# Designing a minibinder for a UbiC transcription regulator-associated domain

A tyrosine on a helix near the end of the target chain marks this site, which also includes an exposed β-strand edge. The target is a UbiC transcription regulator-associated domain-containing protein from Pseudonocardia sp. Ae717_Ps2, possibly just one domain of it.

Target sequence: MLLHDQWLPGEVGARIHSETGYDPADKDAHERTDLYSFMREAGYQPAQTTERVSTRMPDPDERDVMSIPPGVPVLITLRTTRDASQIELETSTFVATGDRAEQTYTVAM

Starting 70-residue minibinder: MKKYRLNVSGVEDLTVEENEEDGTVTIKFTVTKDGIEWEHELRSDPNASPEDVKLLLAVFRRMLRSLLKN

Predicted complex (target, then binder):
């Protein structure tokens, strides 16, 4: 199971939605496409992404929500995307179980 | 602090650092894909179990494998 929390500045999210039809609240078919392509279509120029990855044991709420077996760690990713002027366009956090995390990040690379 | 630099084609500034005080291992590297510069940092928790470290290394290995295919 994968938990994904995404944040865009309100102005950025609204413009992407109006220009592309991508709705941040709807994560179906649009989430399978490249977010950076949506950003570019809306007139933004993503230039740098910082990605910090770590592991830890899940807390009780995460274990319940994600049905995590005992002794199985989670992978935590914080990803921030900026334009060439270092203006933040998007920040995402991901929490994934170990088996799902390997598959998820292999595809994202 | 122990620091290692590795040369991998298509990957910039690949370093592996070990903090001797708490055993934390940090892997940093930079790649450029489709005009976007990706700065990656993978870091073990200071209290990480062997399973936590194995997961981090598996993710790193998959990232490198994906990069070398391209």
């Amino acid at each position: 199971m994968l938990l994904h929390d995404q944040w865009l500045p309100g102005e950025v999210g609204a413009r992407i939605h109006s220009e592309t039809g991508y709705d941040p609240a709807d994560k179906d078919a649009h989430e399978r496409t490249d977010l950076y392509s949506f950003m570019r279509e809306a007139g933004y120029q993503p230039a740098q992404t910082t990605e910090r990855v770590s592991t830890r044991m899940p807390d009780p709420d995460e274990r319940d929500v994600m049905s995590i077996p005992p002794g199985v760690p989670v992978l935590i990713t914080l990803r921030t995307t900026r334009d060439a002027s270092q203006i933040e366009l998007e920040t995402s956090t991901f929490v994934a179980t170990g088996d799902r995390a390997e598959q998820t990040y292999t595809v994202a690379m | 602090m122990k620091k290692y630099r590795l040369n991998v084609s298509g990957v910039e500034d690949l370093t592996v650092e070990e903090n001797e005080e708490d055993g934390t291992v940090t892997i940093k590297f930079t790649v450029t894909k489709d005009g976007i510069e990706w700065e990656h940092e993978l870091r073990s928790d200071p209290n990480a179990s062997p399973e936590d470290v194995k997961l981090l290394l598996a993710v790193f290995r998959r990232m490198l494998r994906s990069l070398l295919k391209n």

The binder's fourth strand pairs with the target strand from Ala47 to Val53, while its first helix lies against target Thr55, Leu75 and that tyrosine, Tyr105. All structures and effects on binding here come from computation, not experiment. Each trial alters the baseline, the best design so far.

## The paired strand and the helix beside it

Trial 1. Binder Glu41 forms backbone hydrogen bonds with target Glu51 and Val53. Does E41N compromise binding?

Result: No, predicted binding matches the baseline, which stays. Asn41 keeps both bonds and rests against target Arg52, while binder Lys33 loses its hydrogen bond to target Met109. The pairing probably survives because it uses backbone atoms.

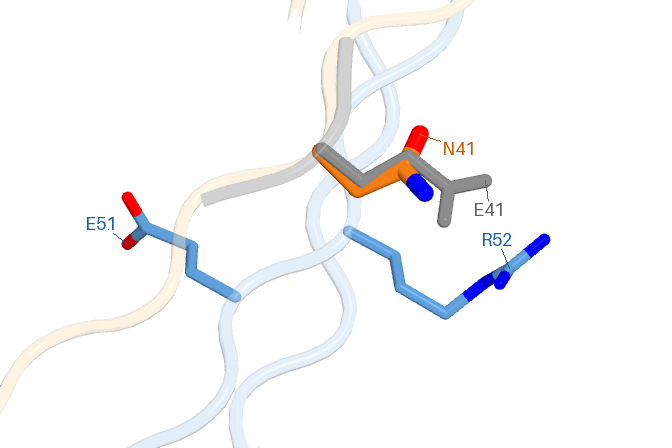
Binder E41N near target Glu51 and Arg52, with the old side chain gray, the new one orange and target residues blue. Only one of the repeated predictions is pictured each time, with dashes for its possible hydrogen bonds; the text follows the consensus of the predictions, so the two can differ.

Trial 2. On the binder helix, Glu51 has no stable target contact, and Ser66 grazes target Thr106 and Met109. What is the net effect of E51R with S66R?

Result: A net loss in predicted binding, so neither is kept. Arg51 only brushes target Gly71 and Val72, and Arg66 finds no lasting partner. The added positive charge may be unfavorable, but the contacts do not settle the cause.

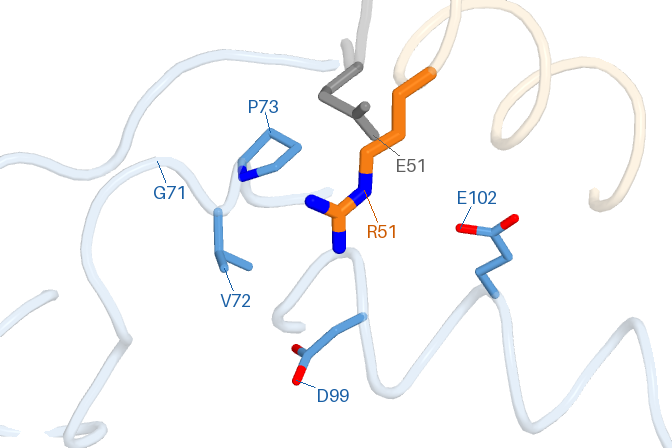
Binder E51R with target Gly71, Val72, Pro73, Asp99 and Glu102.

Trial 3. Leu56, on the binder helix, sits against target Val53 and Thr55. Is L56A better, worse or a tie?

Result: Far worse in the prediction, and discarded. The variant cannot be placed reliably on the target. Alanine probably leaves a gap where leucine supplies nonpolar packing against the target strand.

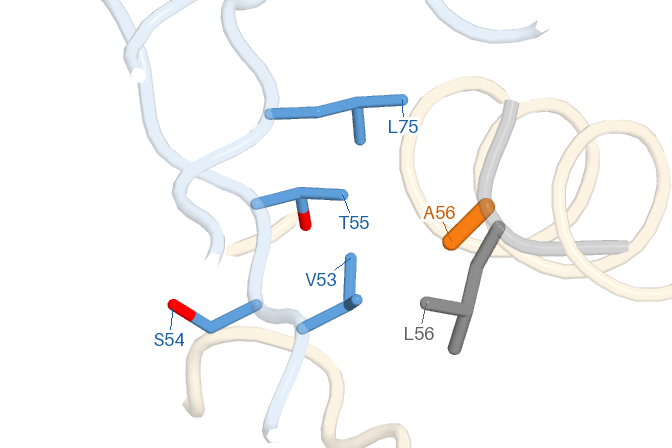
Binder L56A with target Val53, Ser54, Thr55 and Leu75.

Trial 4. Binder Arg43, on the paired strand, bonds backbone to backbone with target Val53. Is it true that R43Q leaves binding unaffected?

Result: Yes, modelled binding is essentially unaffected, and Arg43 stays. Glutamine makes the same backbone bond, suggesting that the positive charge adds little.

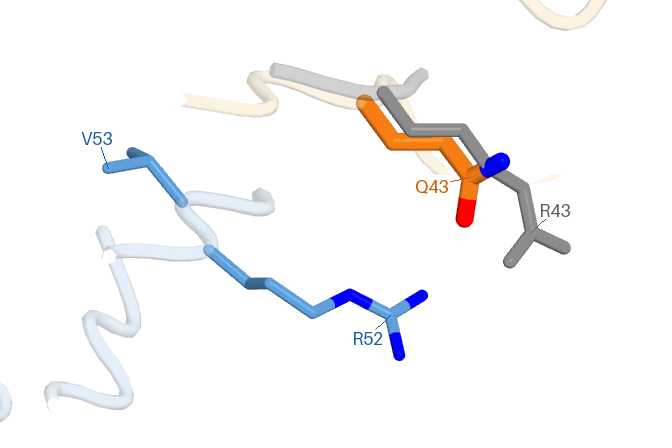
Binder R43Q with target Arg52 and Val53.

Trial 5. On the same strand, binder Glu39 hydrogen-bonds to target Gln48 and pairs with the backbone of target Thr49 and Glu51. Where does E39D stand against the baseline?

Result: Level in predicted binding, and not adopted. Aspartate preserves all these bonds, so a shorter acidic side chain apparently suffices.

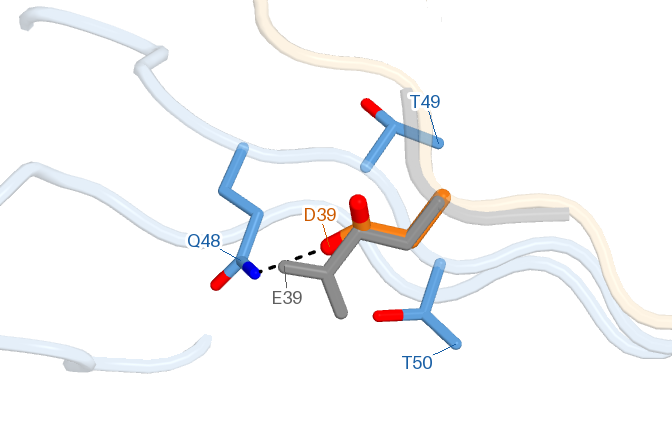
Binder E39D with target Gln48, Thr49 and Thr50.

## The two ends of the interface

Trial 6. Binder Lys33, on the third strand, hydrogen-bonds to the backbone of target Met109. Binder Asp52, on the helix, touches target Thr55 and makes a backbone hydrogen bond to it. How do K33R and D52E together change binding?

Result: They boost predicted binding, and both enter the baseline. Arg33 lies against target Met109. Glu52 keeps the Thr55 contacts, reaches target Arg56, Met57 and Pro73, and hydrogen-bonds to the Met57 backbone. Binder Leu55 and Leu56 gain contact with target Val74 and Ser54, respectively. Glutamate's longer reach is a plausible reason, though neither replacement is tested alone.

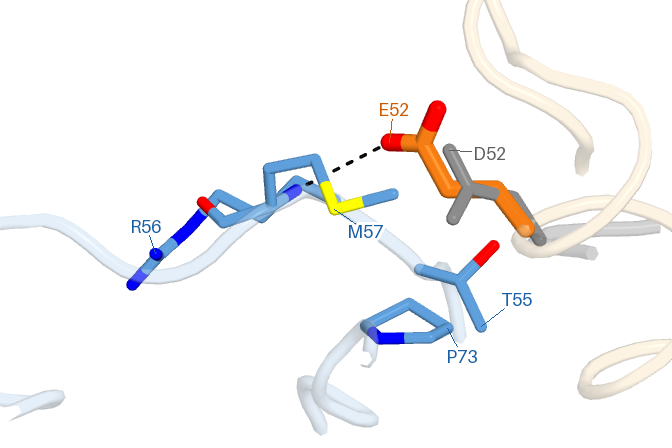
Binder D52E with target Thr55, Arg56, Met57 and Pro73.

## The nonpolar patch around target Val53 and Leu75

Trial 7. Binder Leu42 projects from the paired strand onto target Val53. Does L42F compromise binding?

Result: No, it matches the baseline in the prediction, and leucine stays. Phe42 still covers Val53, so a larger nonpolar group seems to fit in this design. Binder Val59 gains contact with target Ala101, while binder Arg62 loses a salt bridge to target Glu102 and binder Ser66 leaves target Met109.

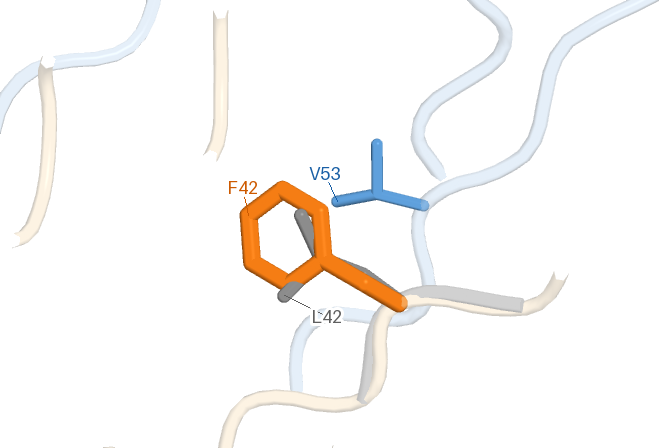
Binder L42F with target Val53.

Trial 8. On the binder helix, Leu55 nestles among target Thr55, Pro73, Val74, Leu75 and Gly98, and Leu56 meets target Val53, Ser54 and Thr55. What is the net effect of L55F with L56F?

Result: A net loss in computed binding, so both leucines stay. Phe55 keeps the same neighbors, but Phe56 only skims target Thr55. Although binder Trp38 and Arg62 gain contacts, binder Glu52 loses its hold on target Thr55 and binder Glu51 leaves target Pro73. The bulky rings may displace this end of the helix.

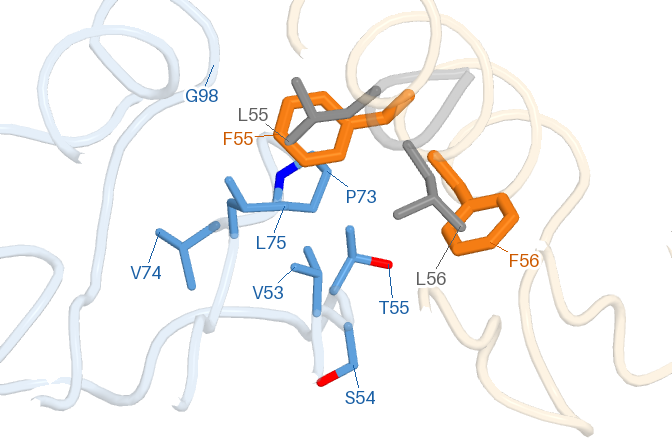
Binder L55F and L56F with target Val53, Thr55, Pro73 and Leu75.

## The strand edge and the helix flank

Trial 9. Binder Glu37 pairs with the backbone of target Ala47 and Thr49, and binder Glu39 bonds to target Gln48, Thr49 and Glu51. Is E37D with E39D better, worse or a tie?

Result: A predicted tie, leaving the baseline unchanged. Both aspartates retain the existing bonds, again suggesting that side-chain length matters little at these positions.

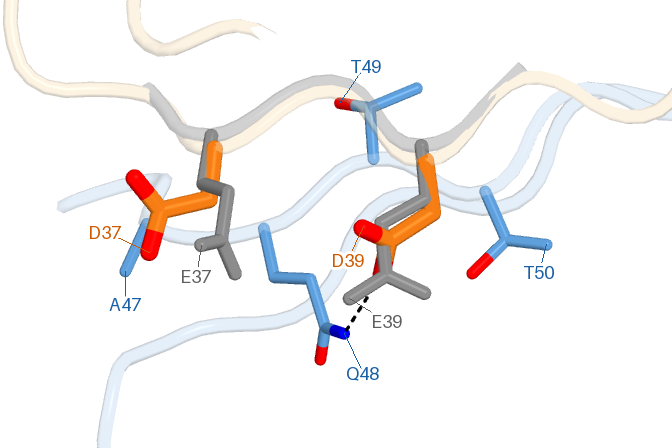
Binder E37D and E39D with target Ala47, Gln48, Thr49 and Thr50.

Trial 10. Binder Glu51, on the helix, now leans on target Pro73. Is it true that E51A leaves binding unaffected?

Result: Yes, predicted binding is about the same, and the baseline stands. Alanine also touches Pro73, a contact that apparently needs neither length nor charge.

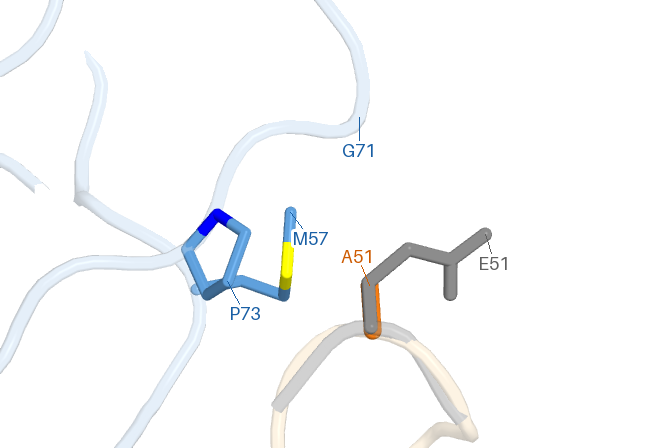
Binder E51A with target Met57, Gly71 and Pro73.

Trial 11. Binder Ala58, on the helix, has no consistent target contact in the baseline. Where does A58G stand?

Result: Level with the baseline in modelled binding, and not kept. Glycine likewise lacks a partner, which may explain the tolerance. Elsewhere, binder Arg33 gains a hydrogen bond to the backbone of target Ala108.

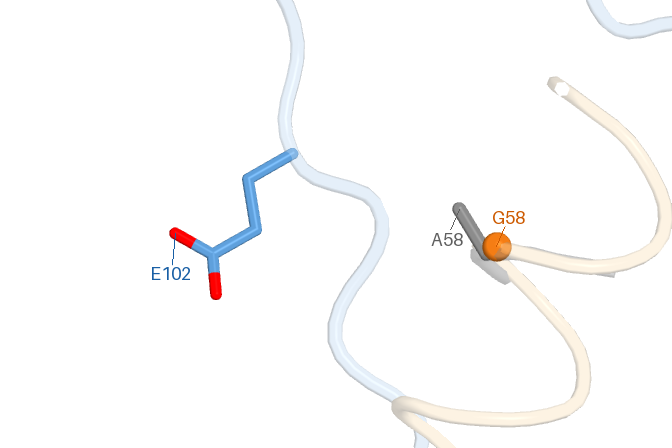
Binder A58G with target Glu102.

## The center, from target Val53 to Tyr105

Trial 12. Binder Glu41 pairs with target Glu51 and Val53 and touches target Arg52, while binder Leu42 covers Val53. How does E41N with L42D change binding?

Result: It severely erodes predicted binding and is rejected. No reliable bound arrangement emerges. Since E41N alone is neutral in the starting design, L42D is the likelier cause: burying a charge against valine sheds water without providing a polar partner.

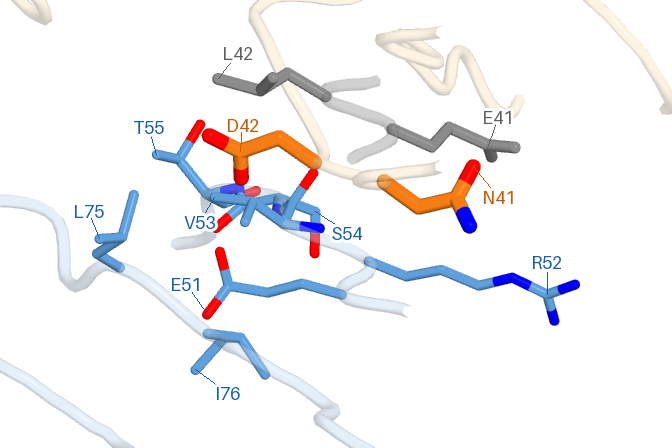
Binder E41N and L42D, laid onto the earlier design's pose, with target Glu51, Arg52, Val53 and Leu75.

Trial 13. Binder Val59, on the helix, presses against target Leu75 and Tyr105. Does V59G compromise binding?

Result: No, it is a predicted improvement and joins the baseline. Gly59 only grazes target Leu75 and Ala101, but binder Trp38 now reaches target Glu51 and Tyr105, and binder His40 hydrogen-bonds to Tyr105. Binder Glu52 loses its contacts with target Met57, and binder Ser66 leaves target Met109. Glycine usually destabilizes helices, yet here the freed space may let the tyrosine settle against the binder strand.

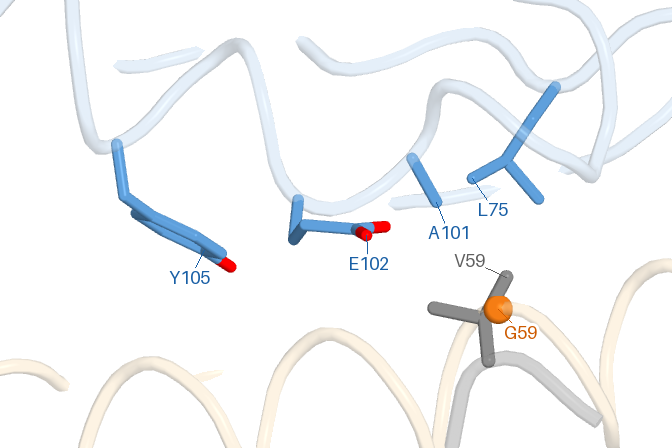
Binder V59G with target Leu75, Ala101, Glu102 and Tyr105.

Trial 14. Binder His40 rests on target Glu51 and hydrogen-bonds to both it and target Tyr105. Binder Lys69, in a loop, has no stable target contact. What is the net effect of H40Y with K69N?

Result: A net loss in expected binding, so neither is kept. Tyr40 still touches Glu51 but makes neither hydrogen bond, and Asn69 remains unengaged. Binder Trp38 loses target Tyr105, binder Met63 loses target Val53, and binder Asp34 loses its backbone bond to target Arg40. Histidine's compact polar ring probably fits better, though H40Y is not tested alone.

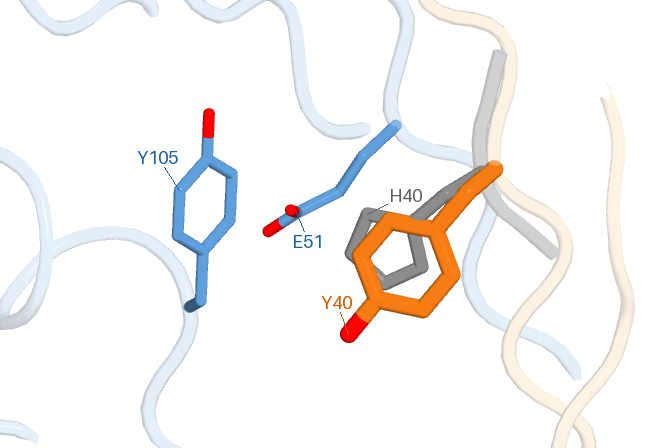
Binder H40Y with target Glu51 and Tyr105.

Trial 15. Binder Glu39 hydrogen-bonds to target Gln48 alongside its backbone pairing, and binder Leu42 contacts target Val53. Is E39W with L42I better, worse or a tie?

Result: Worse in predicted binding, and dropped. Trp39 keeps the pairing but lies against Gln48 without the hydrogen bond, and Ile42 still meets Val53. Binder Trp38 and His40 both lose target Tyr105, and binder Glu52 loses its backbone bond to target Thr55. Either tryptophan's bulk or isoleucine's branching could disturb the fit.

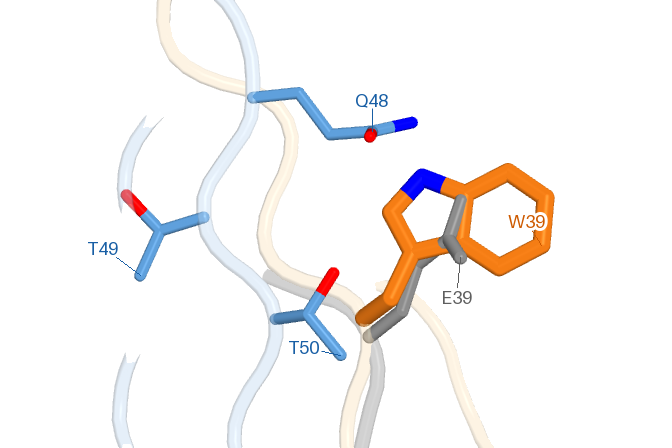
Binder E39W with target Gln48, Thr49 and Thr50.

## The binder helix and its neighboring strands

Trial 16. Binder Lys28, on the third strand, makes no lasting target contact, and binder Glu51 touches target Pro73. Is it true that K28R with E51A leaves binding unaffected?

Result: No, predicted binding rises, and both enter the baseline. Arg28 has no steady partner, Ala51 still touches Pro73, and binder Glu41 loses a salt bridge to target Arg52. These contacts do not explain the gain. E51A alone ties on an earlier baseline, so K28R, the combination or the changed background could be responsible.

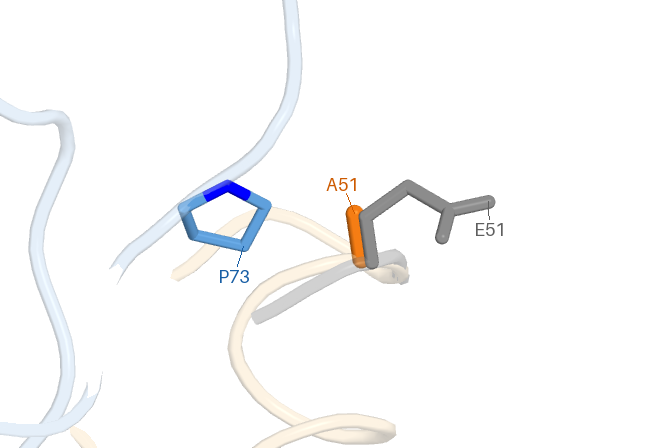
Binder E51A with target Pro73.

Trial 17. Binder Leu42 sits on target Val53, while binder Ala58 has no regular target partner. Where does L42F with A58R stand?

Result: Far behind the baseline in predicted binding, and rejected. Phe42 touches target Val53 and Tyr105, and Arg58 brushes target Gly98. Binder Trp38 and His40 lose Tyr105, and binder Arg62 shifts its packing from target Asp99 to Glu102. L42F alone is neutral with Val59 present, so the ring may disrupt the tyrosine arrangement seen with Gly59, or Arg58 may be at fault.

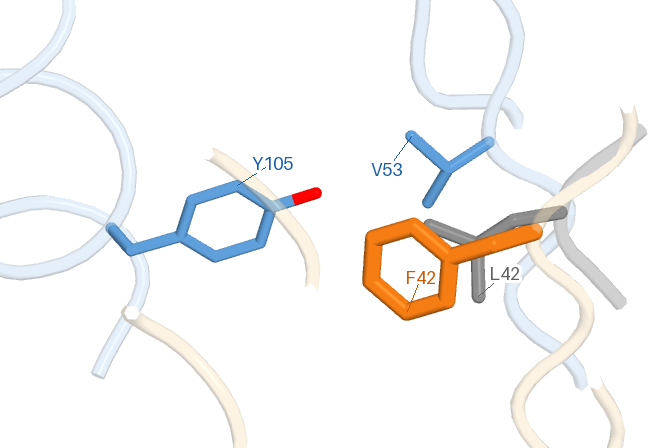
Binder L42F with target Val53 and Tyr105.

## The whole interface

The best design carries K28R, K33R, E51A, D52E and V59G and is predicted to bind far better than the start, with a confidently modelled interface.

Final sequence: MKKYRLNVSGVEDLTVEENEEDGTVTIRFTVTRDGIEWEHELRSDPNASPAEVKLLLAGFRRMLRSLLKN

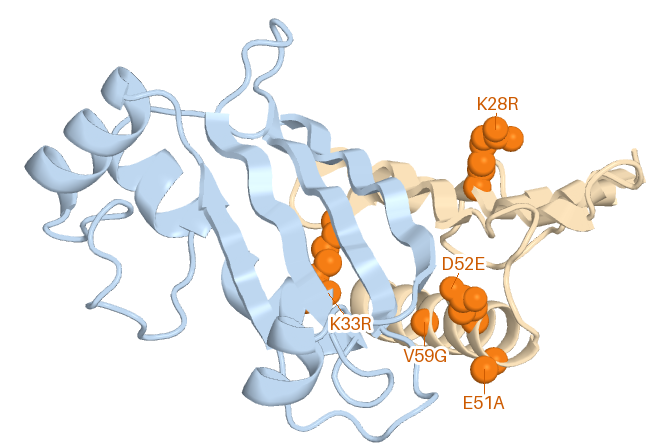
The final complex, with the target pale blue, the binder pale orange and side chains that differ from the start as orange spheres.

The predictions favor a binder strand whose positions 37, 39, 41 and 43 pair with the target backbone from Ala47 to Val53. These positions tolerate the modest polar replacements tried. Between them, the favored design has aromatic Trp38 against target Tyr36, Arg79 and Tyr105, His40 hydrogen-bonding to target Glu51 and Tyr105, and nonpolar Leu42 on target Val53.

On the binder helix, the predictions favor leucines at 55 and 56 and glycine at 59, which seems to leave room for target Tyr105. Glutamate at 52, introduced with Arg33, extends the contact around target Thr55. In the final model, binder Arg62 forms a salt bridge with target Glu102, and binder Met63, Ser66 and Leu67 gather around Tyr105.

The predictions argue against shrinking binder Leu56 to alanine, enlarging both 55 and 56 to phenylalanine and, probably, placing a negative charge at 42. They also disfavor combinations that separate binder Trp38 and His40 from target Tyr105.